# Shaping a minibinder against an Fe-S metabolism associated protein

A lysine stands at the start of a helix on our target, a bacterial Fe-S metabolism associated domain-containing protein. Around it lie glycine-containing loops with exposed backbone and a patch of isoleucines. A 63-residue minibinder meets this site mainly through its first strand, with help from a second strand and a helix.

Target: MSNIPQKLSEFLETLSMFSDESQRINLLISYADKFKAVTEEIAQRPYSDENKVPFCESGAYVWVKKNTDGTLKFYFAVENPQGISAKALAAILDKTLSGEKPEAVFNLPDDLVYKIFGQGLSMGKNMGLTGMMQMIQRKSKALSM

Starting binder: GWKLEAFDFFFKSKNEVNVYVKLVKEKDGKEKKKTIVLHLPLDNSKSDKELTKIILEIIEKIL

Computed backbone of the complex, before any changes:
């Protein structure tokens, strides 16, 4: 149906209204400030490598759980201080995709990281953040079966 | 004093990076936080590891 769930579409529309890159980054930082790491009820240390985002210097981890009604809930950890962008993405994904069905998540377009963060990402940051998106999509697809 | 809580960097152009630095300190049992922005003449030919090392050294000198 729609390629982008309503909450995510509304976030992207709001983000697109900023003409200044610094304003966009400040909005992203506000999401990073609201980031909440996975609780011990969901995952205990040491975290499994199967949840670790590859090539991410922020030290990011992802978990996806399926609710009884078939919707998803997303959880994250970000362990390194170079992690504002990873925390921002995690908080955005939880706010806009938790409660969605798996199909809405694994069908997301492949340009979301660019749409959220713009041209200013280094290649390494682009790789790591894209890896987080891909991991969410793979885990969501696995839960759709 | 102020301690580094988190940071990240974004290129404004091929040879200019903006570093967003989150700082925290505890006063009277409460956390105080602020964000500063550093504008550095670093280019995108450097790896993230190299950029991180340079940026951390600069942050430590400011603190």
């Amino acid at each position: 149906m729609s390629n982008i769930p309503q909450k995510l579409s509304e976030f992207l529309e709001t983000l697109s209204m900023f003409s200044d890159e610094s304003q966009r980054i400040n909005l992203l930082i506000s999401y990073a400030d609201k980031f909440k790491a996975v609780t011990e009820e969901i995952a205990q240390r040491p975290y499994s490598d199967e949840n670790k985002v590859p090539f991410c210097e922020s030290g990011a981890y992802v978990w996806v759980k399926k609710n009884t009604d078939g919707t998803l809930k997303f959880y994250f950890a970000v362990e390194n201080p170079q992690g504002i962008s990873a925390k921002a993405l995690a908080a955005i994904l939880d706010k806009t995709l938790s409660g969605e069905k798996p199909e809405a998540v694994f069908n997301l377009p492949d340009d979301l990281v660019y749409k959220i963060f713009g041209q200013g990402l280094s290649m390494g940051k682009n790789m790591g953040l894209t890896g987080m998106m891909q991991m969410i999509q793979r885990k969501s697809k696995a839960l759709s079966m | 004093g102020w301690k580094l809580e988190a940071f990240d960097f974004f290129f404004k152009s091929k040879n200019e990076v903006n570093v967003y630095v989150k700082l925290v300190k505890e006063k009277d049992g409460k956390e105080k936080k602020k964000t500063i922005v550093l504008h550095l003449p670093l280019d995108n030919s450097k790896s993230d590891k190299e950029l991180t090392k340079i940026i951390l050294e600069i942050i430590e000198k400011i603190l």

All structures and effects here come from a prediction model, and real binding may differ. Each design makes replacements in the binder and is compared with the best design so far.

## 1. F11L and Y20R

Binder Phe11 touches target Gly120 and Ser122, and its backbone hydrogen-bonds to that of Gly120. Binder Tyr20, on the second strand, covers target Ile25 and Ile29. The pair of replacements is predicted to weaken binding greatly, and the model cannot place the binder reliably. Arginine's charge may suit the isoleucines poorly, though either change could be responsible.

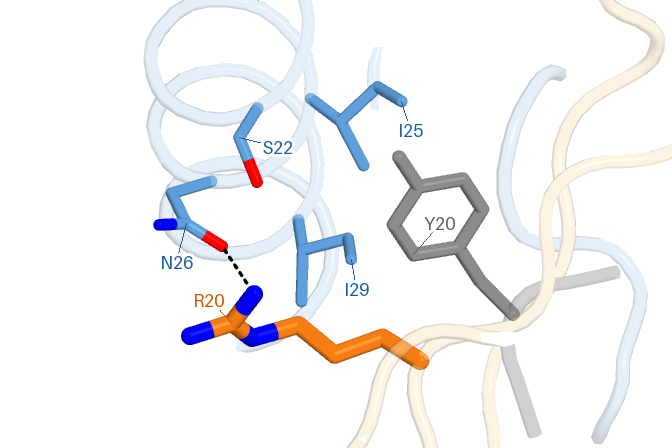
Y20R near target Ile25 and Ile29, with the old side chain gray, the new one orange and target residues blue. Only one of the repeated predictions is pictured each time, with dashes for its possible hydrogen bonds; the text follows the consensus of the predictions, so the two can differ.

## 2. F11H

Histidine replaces binder Phe11 beside target Gly120 and Ser122. Predicted binding is about the same, so the starting design stays. His11 keeps the backbone bond and the Ser122 contact, suggesting that this position can accept a polar ring.

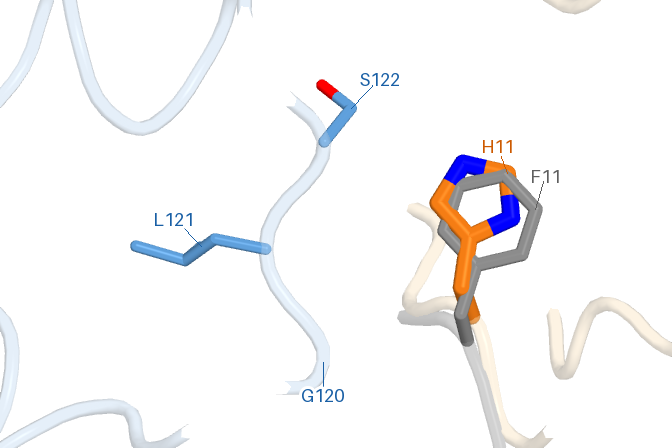
F11H beside target Gly120, Leu121 and Ser122.

## 3. D8K and T52I

Binder Asp8 hydrogen-bonds to the backbone of target Ile84 and Ser85 and to the Ser85 side chain, and forms a salt bridge with target Lys125. Binder Thr52, in the helix, hydrogen-bonds to target Gln82. This design is predicted to weaken binding. The binder shifts to another pose, with Lys8 grazing target Asp110 and Gln134, and Ile52 against target Phe55 and Glu57. Charge reversal beside Lys125 is a plausible cause, although the threonine's hydroxyl is gone too.

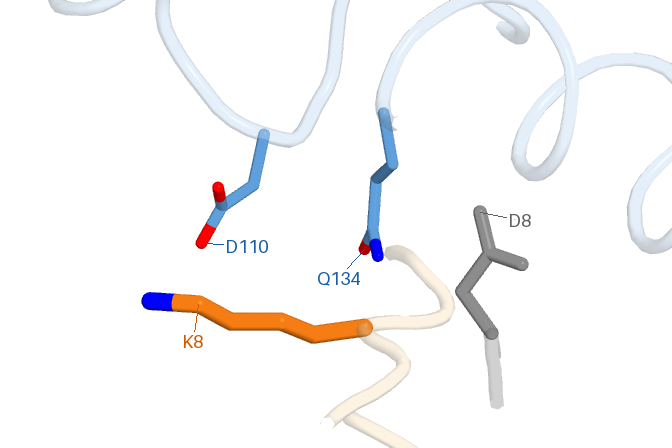
D8K near target Asp110 and Gln134, with the old binder laid onto the new pose.

## 4. F9E and F11S

Binder Phe9 lies against target Ser122 and Lys125, and binder Phe11 against Gly120 and Ser122. Replacing both is predicted to weaken binding sharply. Glu9 hydrogen-bonds to target Gln82, while Ser11 only brushes Gly120 and loses the backbone bond. New polar contacts from the binder's helix apparently cannot make up for the two rings.

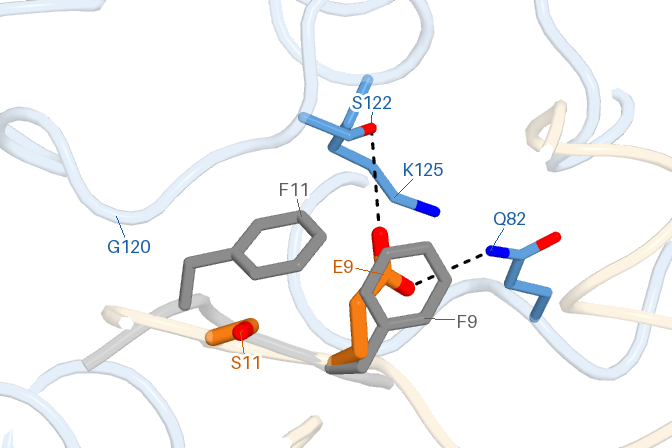
F9E and F11S with target Gln82, Gly120, Ser122 and Lys125.

## 5. A6I and D8E

Binder Ala6 touches target Ile84, and binder Asp8 links Ile84, Ser85 and Lys125. A large loss of binding is predicted, with no dependable pose. Glutamate keeps the charge but reaches farther, and isoleucine adds bulk near the backbone. Either might disturb the fit.

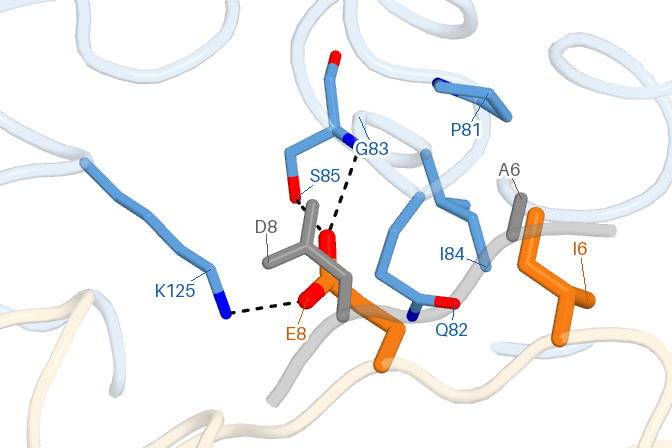
D8E and A6I near target Ile84, Ser85 and Lys125.

## 6. F9Y and F10Y

Each ring gains a hydroxyl: binder Phe9 against target Ser122 and Lys125, and binder Phe10 against target Ile25, Ser85 and Leu121. Predicted binding hardly changes, and neither replacement is kept. Tyr9 touches Gln82 and Lys125, while Tyr10 keeps Ile25 and Leu121 and hydrogen-bonds to Ser85. An added hydrogen bond need not help, perhaps because the hydroxyl must give up water to make it.

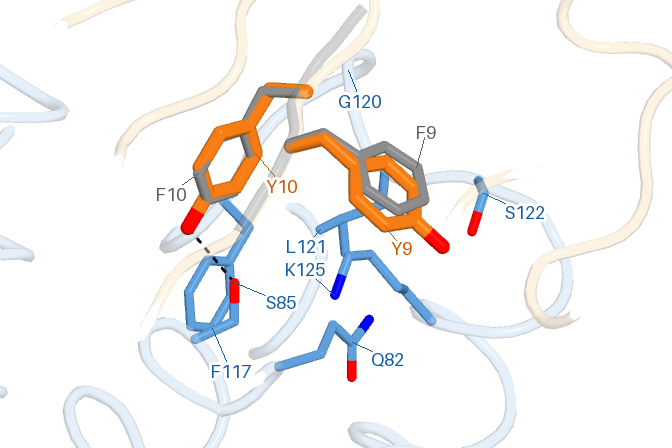
F10Y and F9Y near target Gln82, Ser85, Leu121 and Lys125.

## 7. F7L and F10W

Binder Phe7 rests on target Pro81 and Gln82, and its backbone pairs with Pro81 and Gly83. Binder Phe10 sits against target Ile25, Ser85 and Leu121. The design is predicted to weaken binding severely and has no reliable pose. Leucine may cover the loop less well, or tryptophan may crowd the space at position 10.

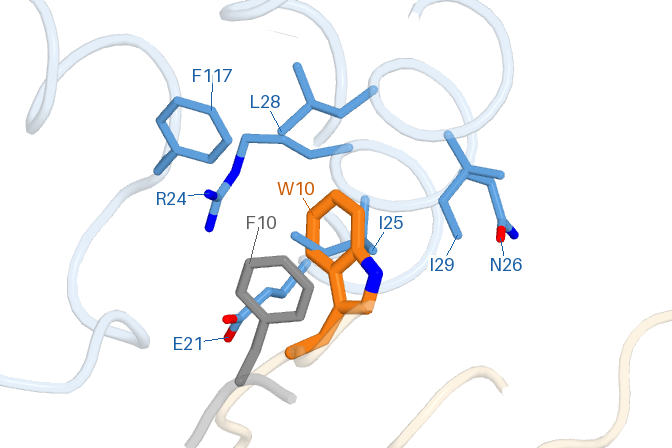
F10W near target Ile25, Ile29 and Phe117, with the variant laid onto the earlier design's pose.

## 8. A6K

Lysine takes the place of binder Ala6, which touches target Ile84. This replacement alone is predicted to weaken binding greatly, leaving the pose uncertain. A charge beside the hydrophobic isoleucine is probably unwelcome, even with target Asp33 nearby.

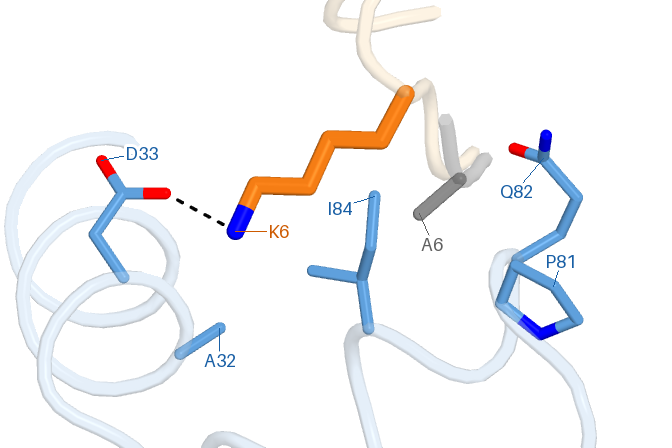
A6K near target Ala32, Asp33 and Ile84.

## 9. F7H and F11I

Binder Phe7 lies along the target's Pro81 loop, and binder Phe11 along its Gly120 loop. Binding is predicted to stay much as it was, so the starting design remains the best so far. His7 reproduces the old contacts, and Ile11 keeps Gly120 but loses Ser122. Both retain their backbone bonds, which may explain the tolerance.

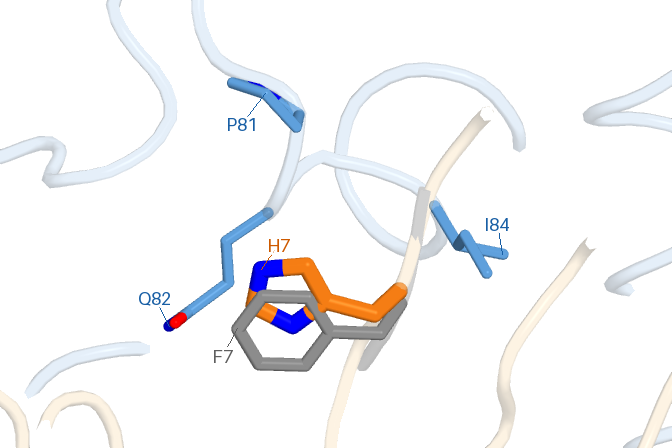
F7H beside target Pro81, Gln82 and Ile84.

## 10. D8F

Phenylalanine replaces binder Asp8, the partner of target Ile84, Ser85 and Lys125. The predicted result is far weaker binding, with no settled pose. Backbone NH groups at the start of a helix, like those of Ile84 and Ser85, favor a hydrogen-bond acceptor. A nonpolar ring offers nothing comparable and cannot form the salt bridge.

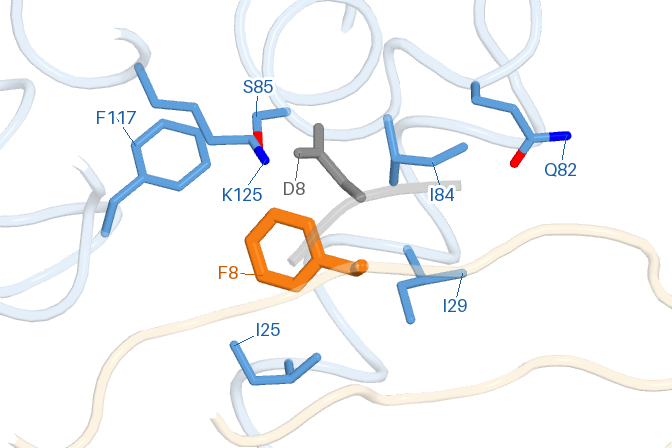
D8F among target Ile84, Ser85 and Lys125.

## 11. F10S and K49E

Binder Phe10 contacts target Ile25, Ser85 and Leu121, whereas binder Lys49, in the helix, only skims target Glu57. Together the replacements are predicted to weaken binding greatly, and the binder's placement becomes unreliable. Serine probably leaves the hydrophobic patch uncovered, though Glu49 could also repel Glu57.

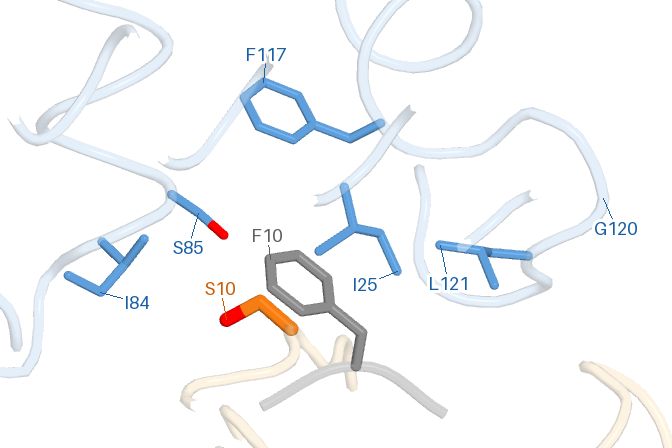
F10S near target Ile25, Ser85 and Leu121.

## 12. D48H

Binder Asp48, in the helix, touches target Gly124 and hydrogen-bonds to Ser122 and the Lys125 backbone. Histidine is predicted to weaken binding. It reaches target Glu57 and Gln82 and keeps the Ser122 bond, but the backbone bond disappears, as does the contact between binder Phe9 and Lys125. A small acid seems better suited to this helix end.

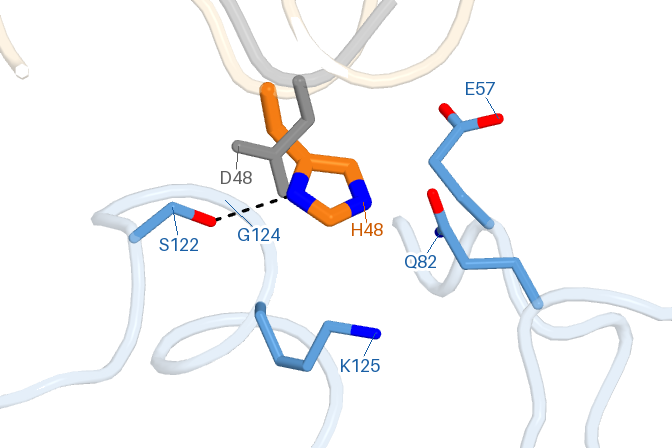
D48H among target Glu57, Gln82, Ser122, Gly124 and Lys125.

## 13. F7W

Tryptophan replaces binder Phe7 against target Pro81 and Gln82. It is predicted to strengthen binding greatly, and this becomes the best design so far. Trp7 keeps the same partners and backbone bonds, while binder Asp48 gains a bond to the target's Gly124 backbone. The contacts hardly explain so large a gain, but the broader ring may cover the proline more fully.

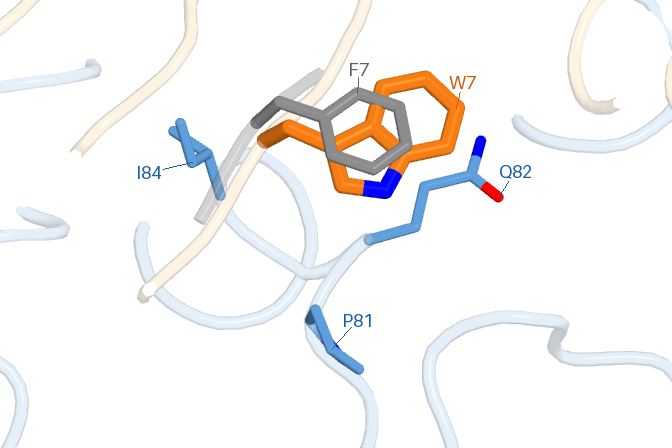
F7W beside target Pro81, Gln82 and Ile84.

## 14. D8N and F9Y

With Trp7 carried forward, binder Asp8 still links target Ile84, Ser85 and Lys125. Binder Phe9 touches Ser122 and Lys125, and its backbone hydrogen-bonds to Lys125. These replacements are predicted to weaken binding sharply, with no trustworthy pose. Since Tyr9 was tolerated in design 6, suspicion falls on asparagine, which has aspartate's shape without its charge.

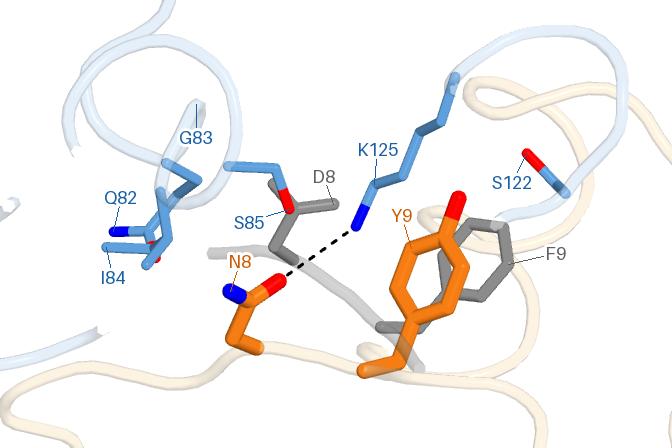
D8N and F9Y near target Ile84, Ser85, Ser122 and Lys125.

## 15. A6V and F9Y

Binder Ala6 touches target Ile84, and binder Phe9 meets target Ser122 and Lys125. Predicted binding is essentially unchanged, and neither replacement is kept. Val6 adds a contact with target Gly83, while Tyr9 preserves the old interactions. This further implicates Asn8 in the previous design.

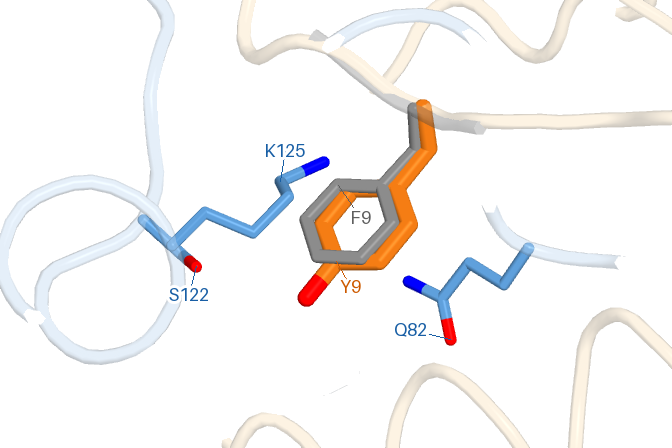
F9Y beside target Gln82, Ser122 and Lys125.

## 16. A6M and F11L

The replaced binder residues are Ala6, against target Ile84, and Phe11, against target Gly120 and Ser122. The combination is predicted to strengthen binding and joins Trp7 in the best design so far. Met6 extends to target Ala32 and Asp33, and Leu11 adds target Leu121. Binder Lys12 gains a salt bridge with target Glu21, although binder Glu5 now approaches the like-charged target Asp33. Wider nonpolar contact may explain the gain, but neither replacement can take the credit alone. Leucine's presence here also makes Arg20 the likelier problem in design 1.

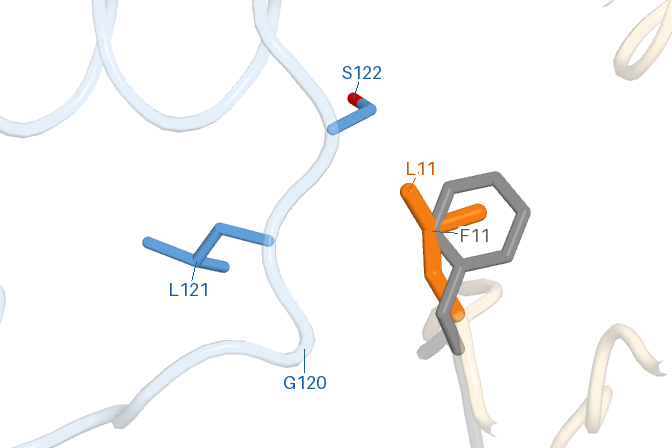
F11L beside target Gly120, Leu121 and Ser122.

## 17. M6I and L11I

Binder Met6 spans target Ala32, Asp33 and Ile84, and binder Leu11 follows target Gly120, Leu121 and Ser122. Two isoleucines are predicted to weaken binding greatly. Ile6 trades Ala32 and Asp33 for target Gly83 and Lys87, and Ile11 loses Leu121. Ile11 was tolerated in design 9, so the loss of methionine's reach may matter more.

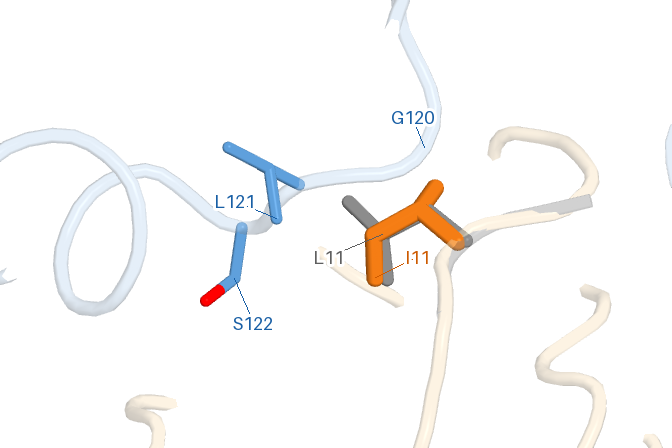
L11I beside target Gly120, Leu121 and Ser122.

## 18. D8E and Y20I

Binder Asp8 bonds to target Ile84, Ser85 and Lys125, while binder Tyr20 covers target Ile25 and Ile29. Binding is predicted to become much weaker. Yet Glu8 retains the hydrogen bonds and salt bridge, and Ile20 keeps both isoleucines and adds Ile84. These contacts do not explain the loss. Small losses elsewhere, including that between binder Leu11 and target Leu121, hint that the binder sits slightly differently.

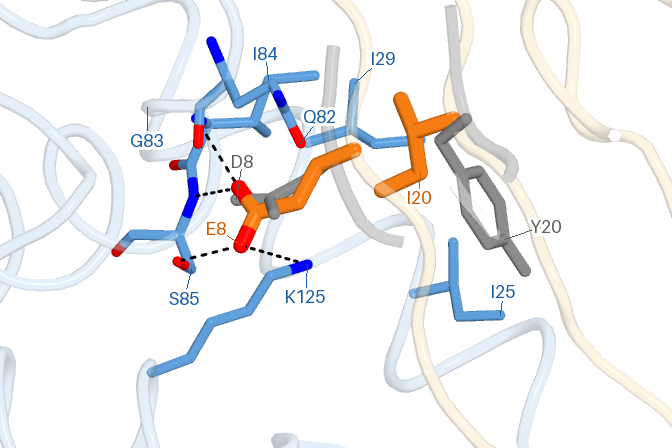
D8E and Y20I with target Ile25, Ile29, Ile84, Ser85 and Lys125.

## What this target wants

The best design overall is design 16, carrying A6M, F7W and F11L. It has a confidently modelled interface and is predicted to bind far more strongly than the starting binder.

Final binder: GWKLEMWDFFLKSKNEVNVYVKLVKEKDGKEKKKTIVLHLPLDNSKSDKELTKIILEIIEKIL

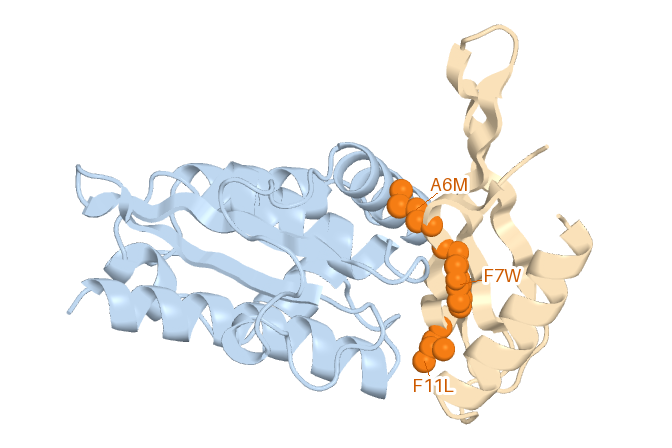
The final complex, with the target pale blue, the binder pale orange and the side chains that differ from the start as orange spheres.

The predictions favor a binder strand whose backbone pairs with both target loops, through positions 7 and 11, with aspartate at position 8 between them. That aspartate meets target Ile84, Ser85 and Lys125, and every design replacing it fared worse, even with glutamate or asparagine, though only phenylalanine was tried alone.

Tryptophan at binder position 7, over target Pro81, gives the clearest predicted gain. Methionine at 6 and leucine at 11 are favored as a pair, although position 11 tolerates some variety. Positions 9 and 10 accept phenylalanine or tyrosine. Binder Tyr20 is worth keeping over target Ile25 and Ile29, as is binder Asp48 beside target Ser122 and Gly124.

The predictions argue against lysine at binder position 6 and histidine at 48. Less certainly, because other replacements came with them, they also disfavor isoleucine at 6, serine or tryptophan at 10, arginine at 20, and polar side chains replacing the rings at 9 and 11 together.